# Shaping a minibinder for a response regulator receiver

A leucine sits where a loop turns into a helix on our target, a response regulator receiver from a transcriptional regulatory protein of Oxalobacteraceae. This oily residue shares its site with several charged ones, and our 77-residue minibinder faces both kinds. All structures and binding outcomes here are computed, with nothing measured at the bench.

Target sequence: MDEPAILVVDDSVDDIETVHVAASRAGVTLPIISVLDADAALRRLDGAAAGTFAFMLLDFNLPGVDGLTFLRQVRQHPVHARLPVVVLTASVNPRDRAAFLAAGADAFHVKTVRLEECLATLTAIFKHWPAPVAAS

Starting binder: SNGILTPAEKEAYRRQRAYLRSVLNPDGSIAESDLNEVIDFLKKEGLVGDDFKATLKELAVFVRNQVRRFQIQLEQN

This is the structural model for those sequences.
């Protein structure tokens, strides 16, 4: 059985590279597939069987379709409606956290200016979510 | 941070961003000779812990991201 990939949806190359460094430091060997917007993310999901992705790391501020609208589309996806979605965003607005959790995000984390906090958050995400998903 | 900055915090972010931008080469890399100075700066400013370590390539990624983070926070305030 092929190991699942991590799907990263973020329009910032620097954020994507930081995710790769954090994953490497956390000992993650799973493939990371990065896309720059919601349309590209949907194309990857539409072409993938259930279980292709271990989880999605989703940025709130995407060009075009924003992350909240995209999350709602994922939760209505015929194959991937139960895909774990972890939001990682620069927004500190508590209404955003509430909106994302109500829309079905599995976790919501803020990207702060303190690099150590961001690395610790990414490490915790990578240690928790890539764990093998038990058969339901 | 909570996304609302005091004047002192804004000044600190501007200073920290300016330094970190200054150590980036135009191609986004950091000179090897600056490695320890940049790590010491990050520690001194409380952006990383005292036992933080990074390779040169990792540090360049972190510094570019940090500059972007400061810019976002300054623009939101």

That leucine is the target's Leu115. Each round makes mutations in the best binder so far, which we call the baseline.

## Round 1

Problem: The backbone of binder Leu47 hydrogen-bonds to that of target Leu115 and Glu116. Binder Glu58, in helix 3, touches target Val21 and forms a salt bridge with Arg25. Say we introduce L47A+E58M: gain, loss, or no real change in predicted binding?

Solution: A large loss, so the baseline stays. The variant cannot be placed reliably on the target. The missing salt bridge or an altered loop could be responsible.

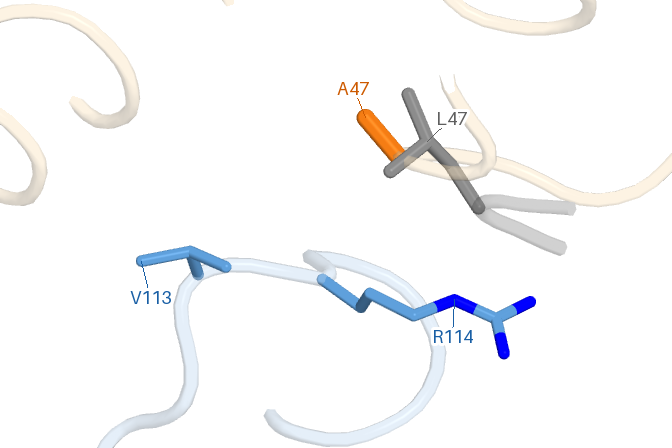
L47A near target Val113 and Arg114, with the old side chain gray, the new one orange and target residues blue. Dashes in these pictures mark polar contacts in a single prediction; the discussion ignores those that don't recur across predictions.

## Round 2

Problem: Binder Lys44, in helix 2, has no lasting target contact, while Asn65, in helix 3, hydrogen-bonds to target Asp15 and Thr18. If K44R+N65G were the only difference from the baseline, would predicted binding remain the same?

Solution: No, it increases, and both mutations carry forward. Arg44 stays unengaged, and Gly65 just grazes target Asp14 and Asp15. Binder Phe62 reaches target Thr18, while binder Arg69 bonds to the target's Thr112 backbone, leaving Val113 and easing away from Lys111's positive charge. Binder Arg68 loses its hydrogen bond to target Ser12. Perhaps glycine lets its neighbours resettle, though neither mutation is tested alone.

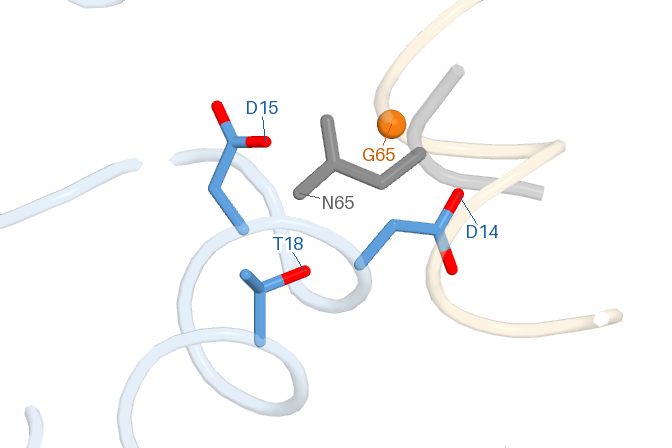
N65G beside target Asp14, Asp15 and Thr18.

## Round 3

Problem: Binder Tyr13, in helix 1, rests against target Val113, and the binder's loop residue Val48 against target Leu115. Plainly, does Y13I+V48G help or harm predicted binding?

Solution: It harms it greatly, and we keep the baseline. No dependable complex emerges. Both side chains shrink, which probably strips cover from hydrophobic parts of the target.

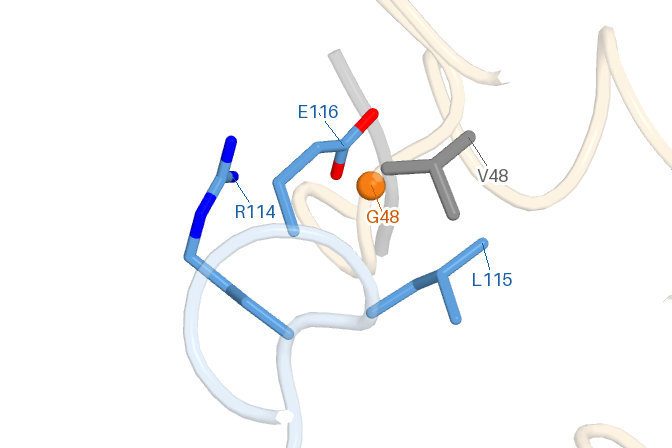
V48G with target Arg114, Leu115 and Glu116.

## Round 4

Problem: Now binder Val48, which lies against target Leu115, changes alone. Is the V48P variant predicted to bind worse?

Solution: Yes, far worse, and the baseline stands. Its placement is uncertain. Proline restricts the backbone and lacks an amide hydrogen, so it may distort the loop that pairs with the target's backbone.

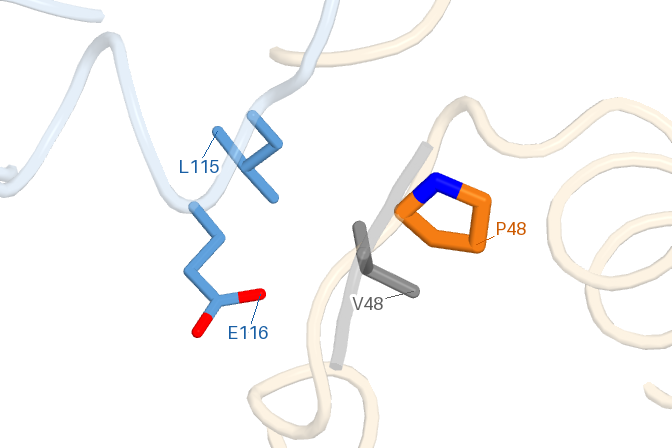
V48P beside target Leu115 and Glu116.

## Round 5

Problem: Gly3, in the binder's opening loop, only brushes target Val92. Say we engineer in G3M: gain, loss, or no real change in computed binding?

Solution: No real change, so Gly3 stays. Methionine does settle against Val92, but a contact from a presumably mobile chain end may be worth little.

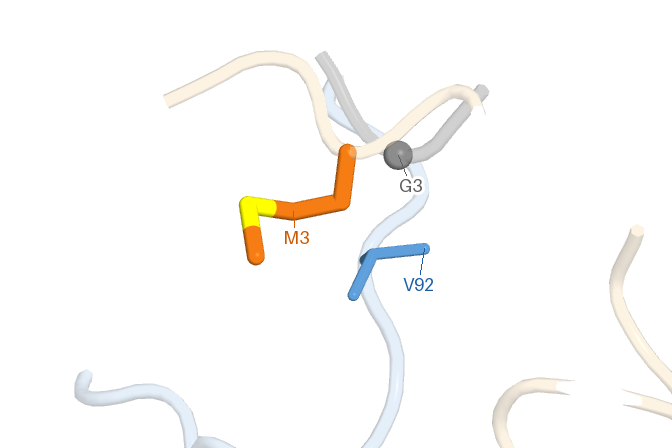
G3M next to target Val92.

## Round 6

Problem: The binder's loop residue Gly46 hydrogen-bonds through its backbone to target Arg114. Binder Phe62, in helix 3, nestles among target Thr18, Val21, Arg25, Leu115 and Leu119. With G46A+F62Y as the only difference, would modelled binding remain the same?

Solution: No, it decreases sharply, and we drop the pair. No clear arrangement is found. Tyrosine's hydroxyl may suit this largely oily pocket poorly, or alanine may strain a turn that glycine allows.

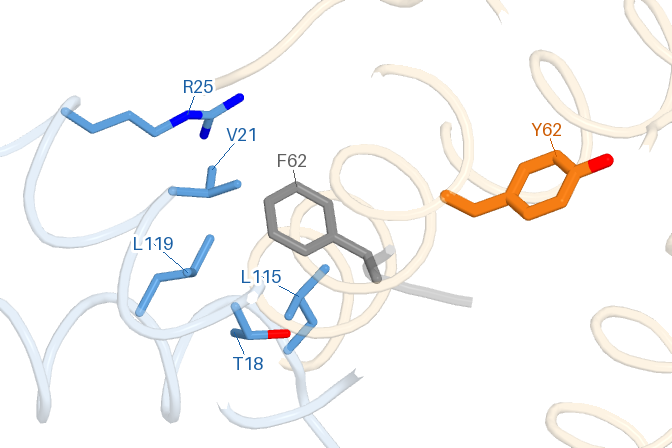
F62Y laid onto the baseline's pose, among target Thr18, Val21, Arg25, Leu115 and Leu119.

## Round 7

Problem: Binder Phe62 fills that pocket. Further along helix 3, Arg69 pairs with target Asp15, touches Lys111, Thr112 and Cys118, and bonds to the Thr112 backbone. Does F62H+R69N help or harm expected binding?

Solution: It harms it severely, leaving the baseline in place. The new contacts cannot be trusted. Histidine is more polar than phenylalanine, and asparagine lacks arginine's reach and charge, so either could contribute.

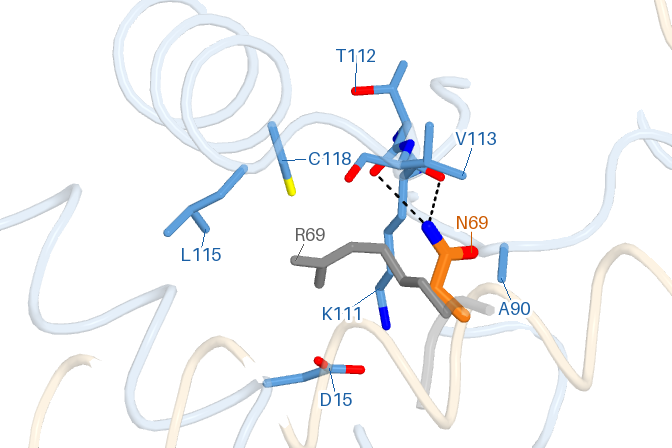
R69N with target residues including Asp15, Lys111, Thr112 and Cys118.

## Round 8

Problem: Phe52, in the binder's loop, leans on target Leu115. Is the F52V variant expected to bind worse?

Solution: Yes, much worse, so Phe52 stays. The binder finds no convincing position. Valine is still hydrophobic, which suggests that the ring's size or shape matters for covering Leu115 or supporting the loop.

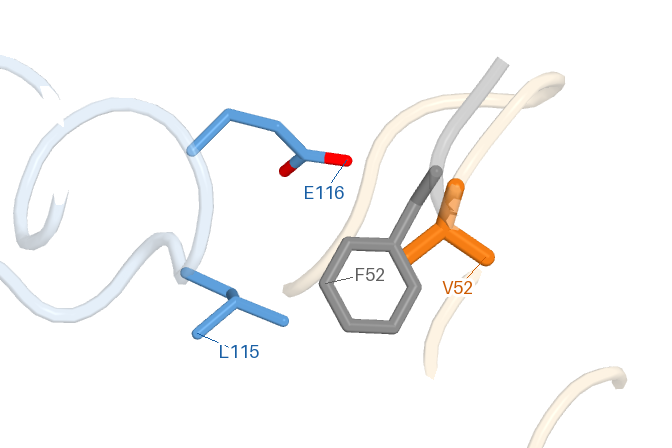
F52V near target Leu115 and Glu116.

## Round 9

Problem: Binder Arg64, in helix 3, forms salt bridges with target Asp14 and Glu17. Say we make R64H: gain, loss, or no real change in predicted binding?

Solution: A large loss, and we retain Arg64. The complex is poorly defined. Histidine is shorter and mostly uncharged at neutral pH, so it probably cannot bridge these acids.

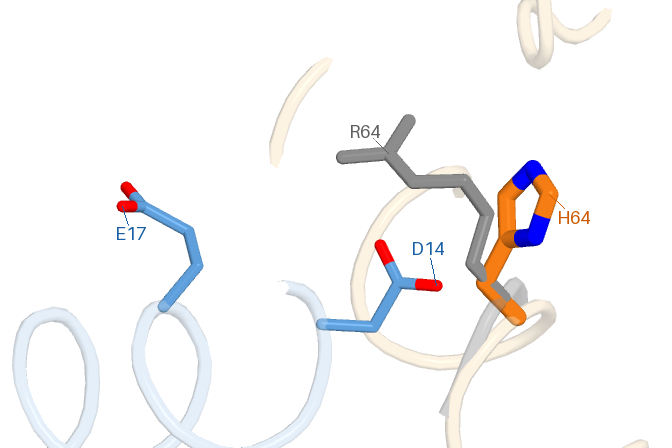
R64H facing target Asp14 and Glu17.

## Round 10

Problem: Binder Tyr13 covers target Val113, and binder Glu58 meets target Val21 and Arg25. If Y13E+E58R were the only difference, would computed binding hold steady?

Solution: No, it falls steeply, and the baseline is unchanged. Without a reliable structure, we can only infer that Arg58 repels target Arg25, that Glu13 is a poor partner for valine, or both.

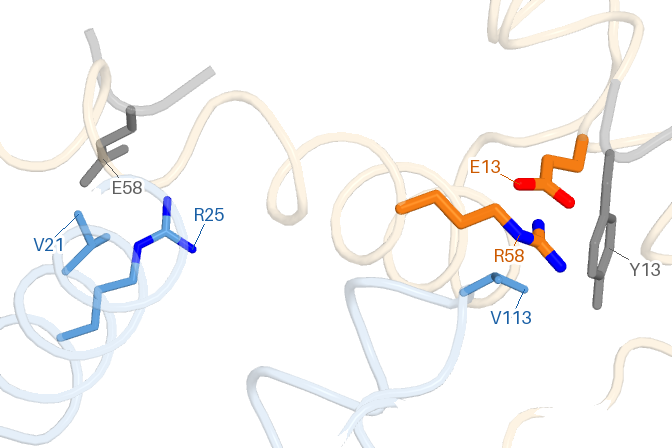
Y13E+E58R laid onto the baseline's pose, with target Val21, Arg25 and Val113.

## Round 11

Problem: The binder's loop residues Gly3 and Ala54 lightly graze target Val92 and Arg25, respectively. Tell me plainly: does G3A+A54N help or harm predicted binding?

Solution: It harms it greatly, and neither mutation is kept. Placement becomes uncertain, and such faint contacts do not explain why. Position 3 tolerates methionine, so suspicion leans toward A54N, without proof.

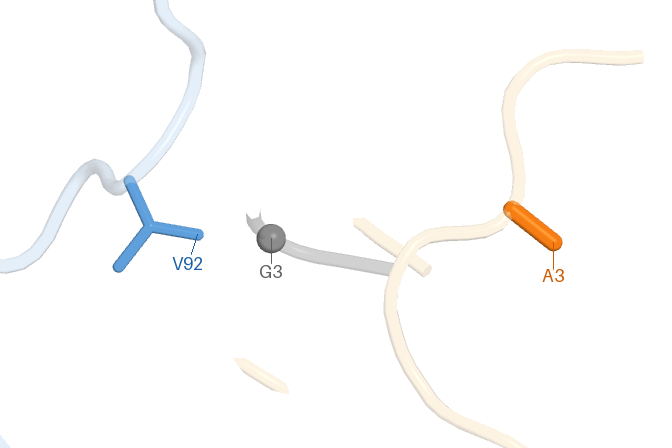
G3A laid onto the baseline's pose, near target Val92.

## Round 12

Problem: The binder's loop residues Gly49 and Lys53 hydrogen-bond through their backbones to target Glu116 and Arg25, respectively. Is G49Q+K53T predicted to bind worse?

Solution: No, better, and it becomes the baseline. Both backbone bonds survive, and Gln49 lies against Glu116, adding a side-chain hydrogen bond. Binder Arg68 bonds to target Ser12 again and binder Gln73 touches target Val113, while binder Phe62 leaves target Thr18. The gain may reflect glutamine's contacts or less positive charge near Arg25.

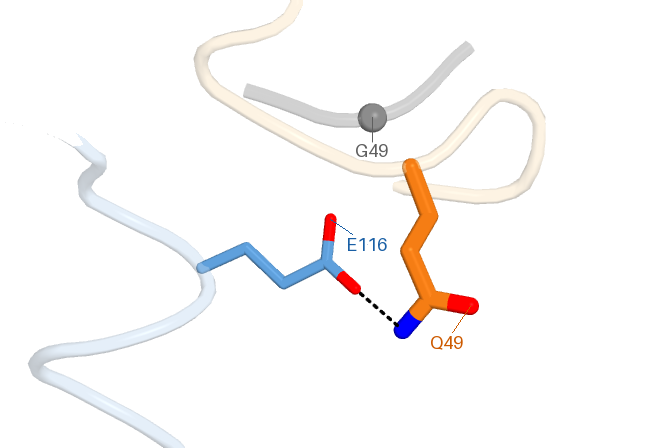
G49Q beside target Glu116.

## Round 13

Problem: Binder Glu58 and Phe62 both touch target Val21 and Arg25, and the ring also reaches Leu115 and Leu119. Say we build E58W+F62M: gain, loss, or no real change in modelled binding?

Solution: A large loss, so the baseline holds. No trustworthy fit appears. Tryptophan cannot supply the salt bridge, and flexible methionine may fill the pocket less well than a flat ring.

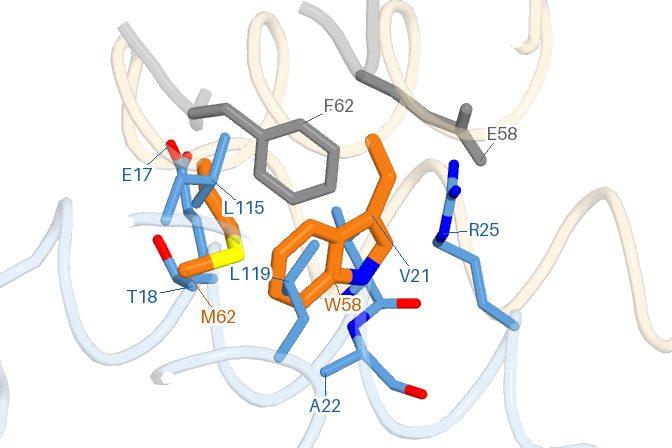
E58W+F62M laid onto the baseline's pose, with target residues including Val21, Arg25, Leu115 and Leu119.

## Round 14

Problem: Neither binder Leu35, in helix 2, nor Asp51, in the following loop, touches the target consistently. If L35H+D51S were the only difference, would predicted binding remain the same?

Solution: No, it increases, and both mutations join the baseline. Neither new residue engages the target, but binder Val48 and Phe52 now also touch target Glu116. An indirect adjustment of the loop is plausible.

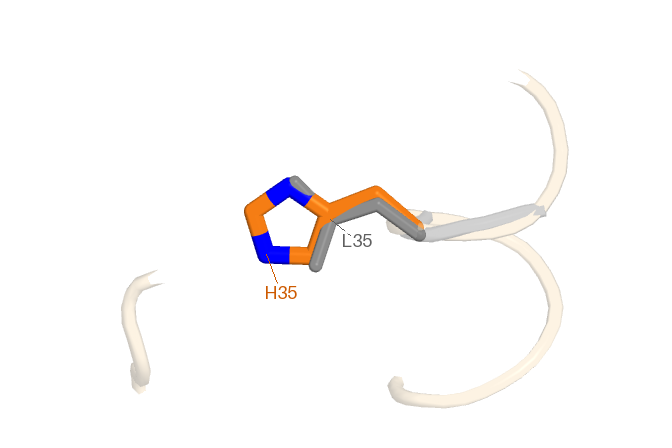
L35H, with no target residue close enough to draw.

## Round 15

Problem: Binder Arg64 bridges target Asp14 and Glu17, while binder Ile72, also in helix 3, rests on target Ala90. Does R64M+I72K help or harm computed binding?

Solution: It harms it badly, and we discard the pair. The binder's position is unresolved. Lost salt bridges would fit the R64H result, although Lys72 may contribute too.

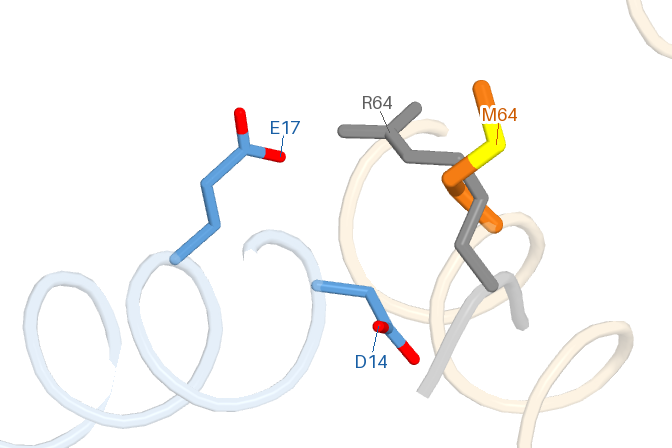
R64M facing target Asp14 and Glu17.

## Round 16

Problem: In helix 3, binder Val61 sits against target Glu17, Thr18 and Val21, and binder Ile72 against target Ala90. Is V61P+I72K expected to bind worse?

Solution: Yes, far worse, and the baseline remains. No credible complex results. Proline interrupts helical hydrogen bonding and may bend this contact helix, but again we cannot separate out the lysine's effect.

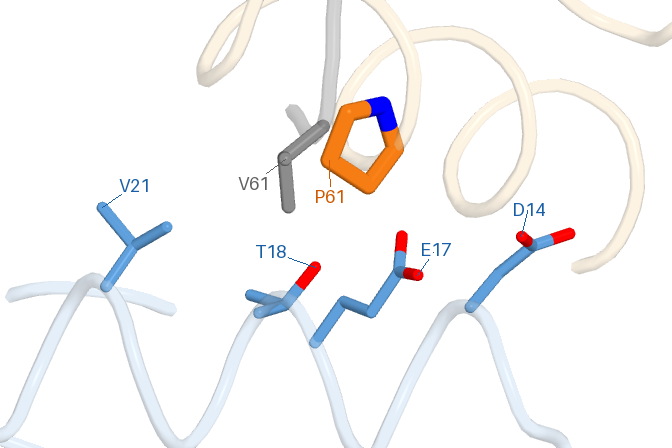
V61P with target Asp14, Glu17, Thr18 and Val21.

## Round 17

Problem: Binder Tyr13 touches target Val113. Binder Arg68, in helix 3, forms salt bridges with target Asp11 and Asp15 and hydrogen-bonds to Ser12. Say we introduce Y13I+R68L: gain, loss, or no real change in predicted binding?

Solution: A large loss, so neither carries forward. The docking is too uncertain to read. Leucine cannot make those polar bonds, a likely cost, though Y13I also features in the loss of round 3.

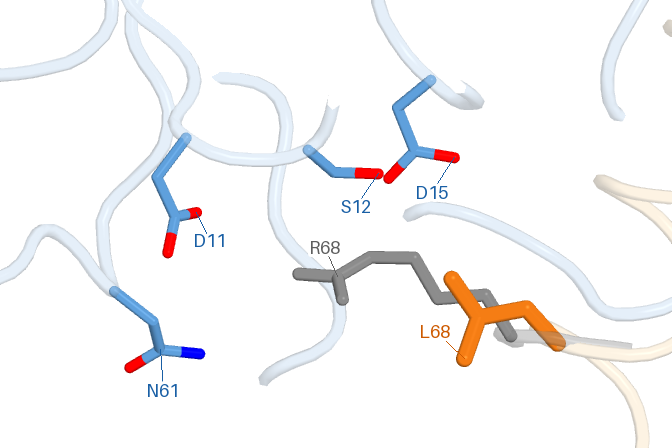
R68L near target Asp11, Ser12, Asp15 and Asn61.

## Round 18

Problem: Binder Ile72 lies against target Ala90. If I72E were the only difference from the baseline, would modelled binding remain the same?

Solution: No, it increases, and we keep it. Glu72 still touches Ala90, despite sitting near the like charge of target Asp15. Binder Gln76 gains hydrogen bonds to the target backbone at Ala90 and Val92, and binder Gln66 meets target Leu115, while binder Arg69 loses its bond to target Thr112. A small shift of the helix may outweigh the repulsion.

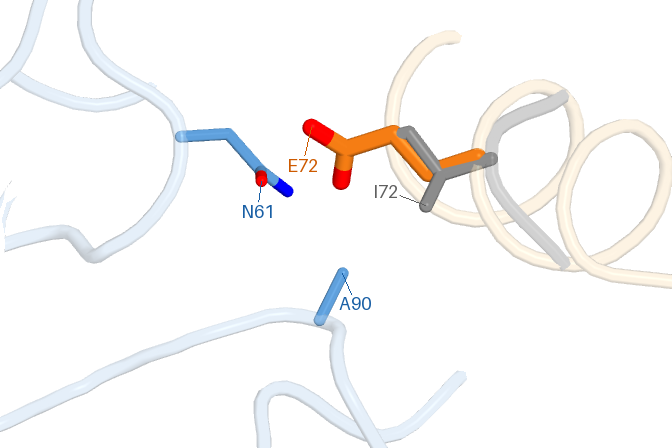
I72E near target Asn61 and Ala90.

## What this target asks of a binder

The best design carries L35H+K44R+G49Q+D51S+K53T+N65G+I72E. It is predicted to bind far better than the start, with a confidently modelled interface.

Final binder: SNGILTPAEKEAYRRQRAYLRSVLNPDGSIAESDHNEVIDFLKREGLVQDSFTATLKELAVFVRGQVRRFQEQLEQN

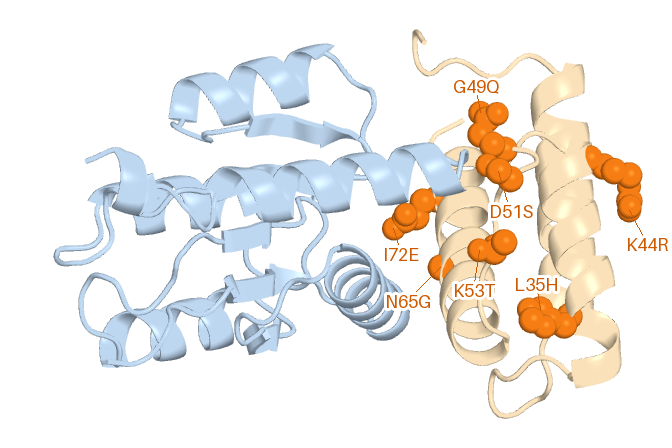
The final complex, with the target pale blue, the binder pale orange and side chains that differ from the start as orange spheres.

The predictions favor a hydrophobic centre around target Leu115, covered by binder Val48, Phe52 and Phe62. Beside it, binder Val61 meets target Val21, and binder Tyr13 and Phe70 cover target Val113. Complementary charges surround this centre: binder Arg64, Arg68 and Arg69 face the target's acidic patch of Asp11, Asp14, Asp15 and Glu17, while binder Glu58 pairs with target Arg25. Single mutations support Val48, Phe52 and Arg64 most directly, and the rest are inferred from paired mutations or contacts.

They also favor hydrogen bonds to the target's backbone, from the binder's backbone at Leu47 and from its Gln66, Gln73 and Gln76. Glutamate is preferred over isoleucine at binder position 72, while Gln49 and Gly65 each belong to a favorable pair.

The predictions argue against proline at binder position 48, shrinking Phe52 and removing the charge of Arg64. Less directly, they warn against replacing the binder's rings at 13 and 62, breaking helix 3, or giving up its other salt bridges.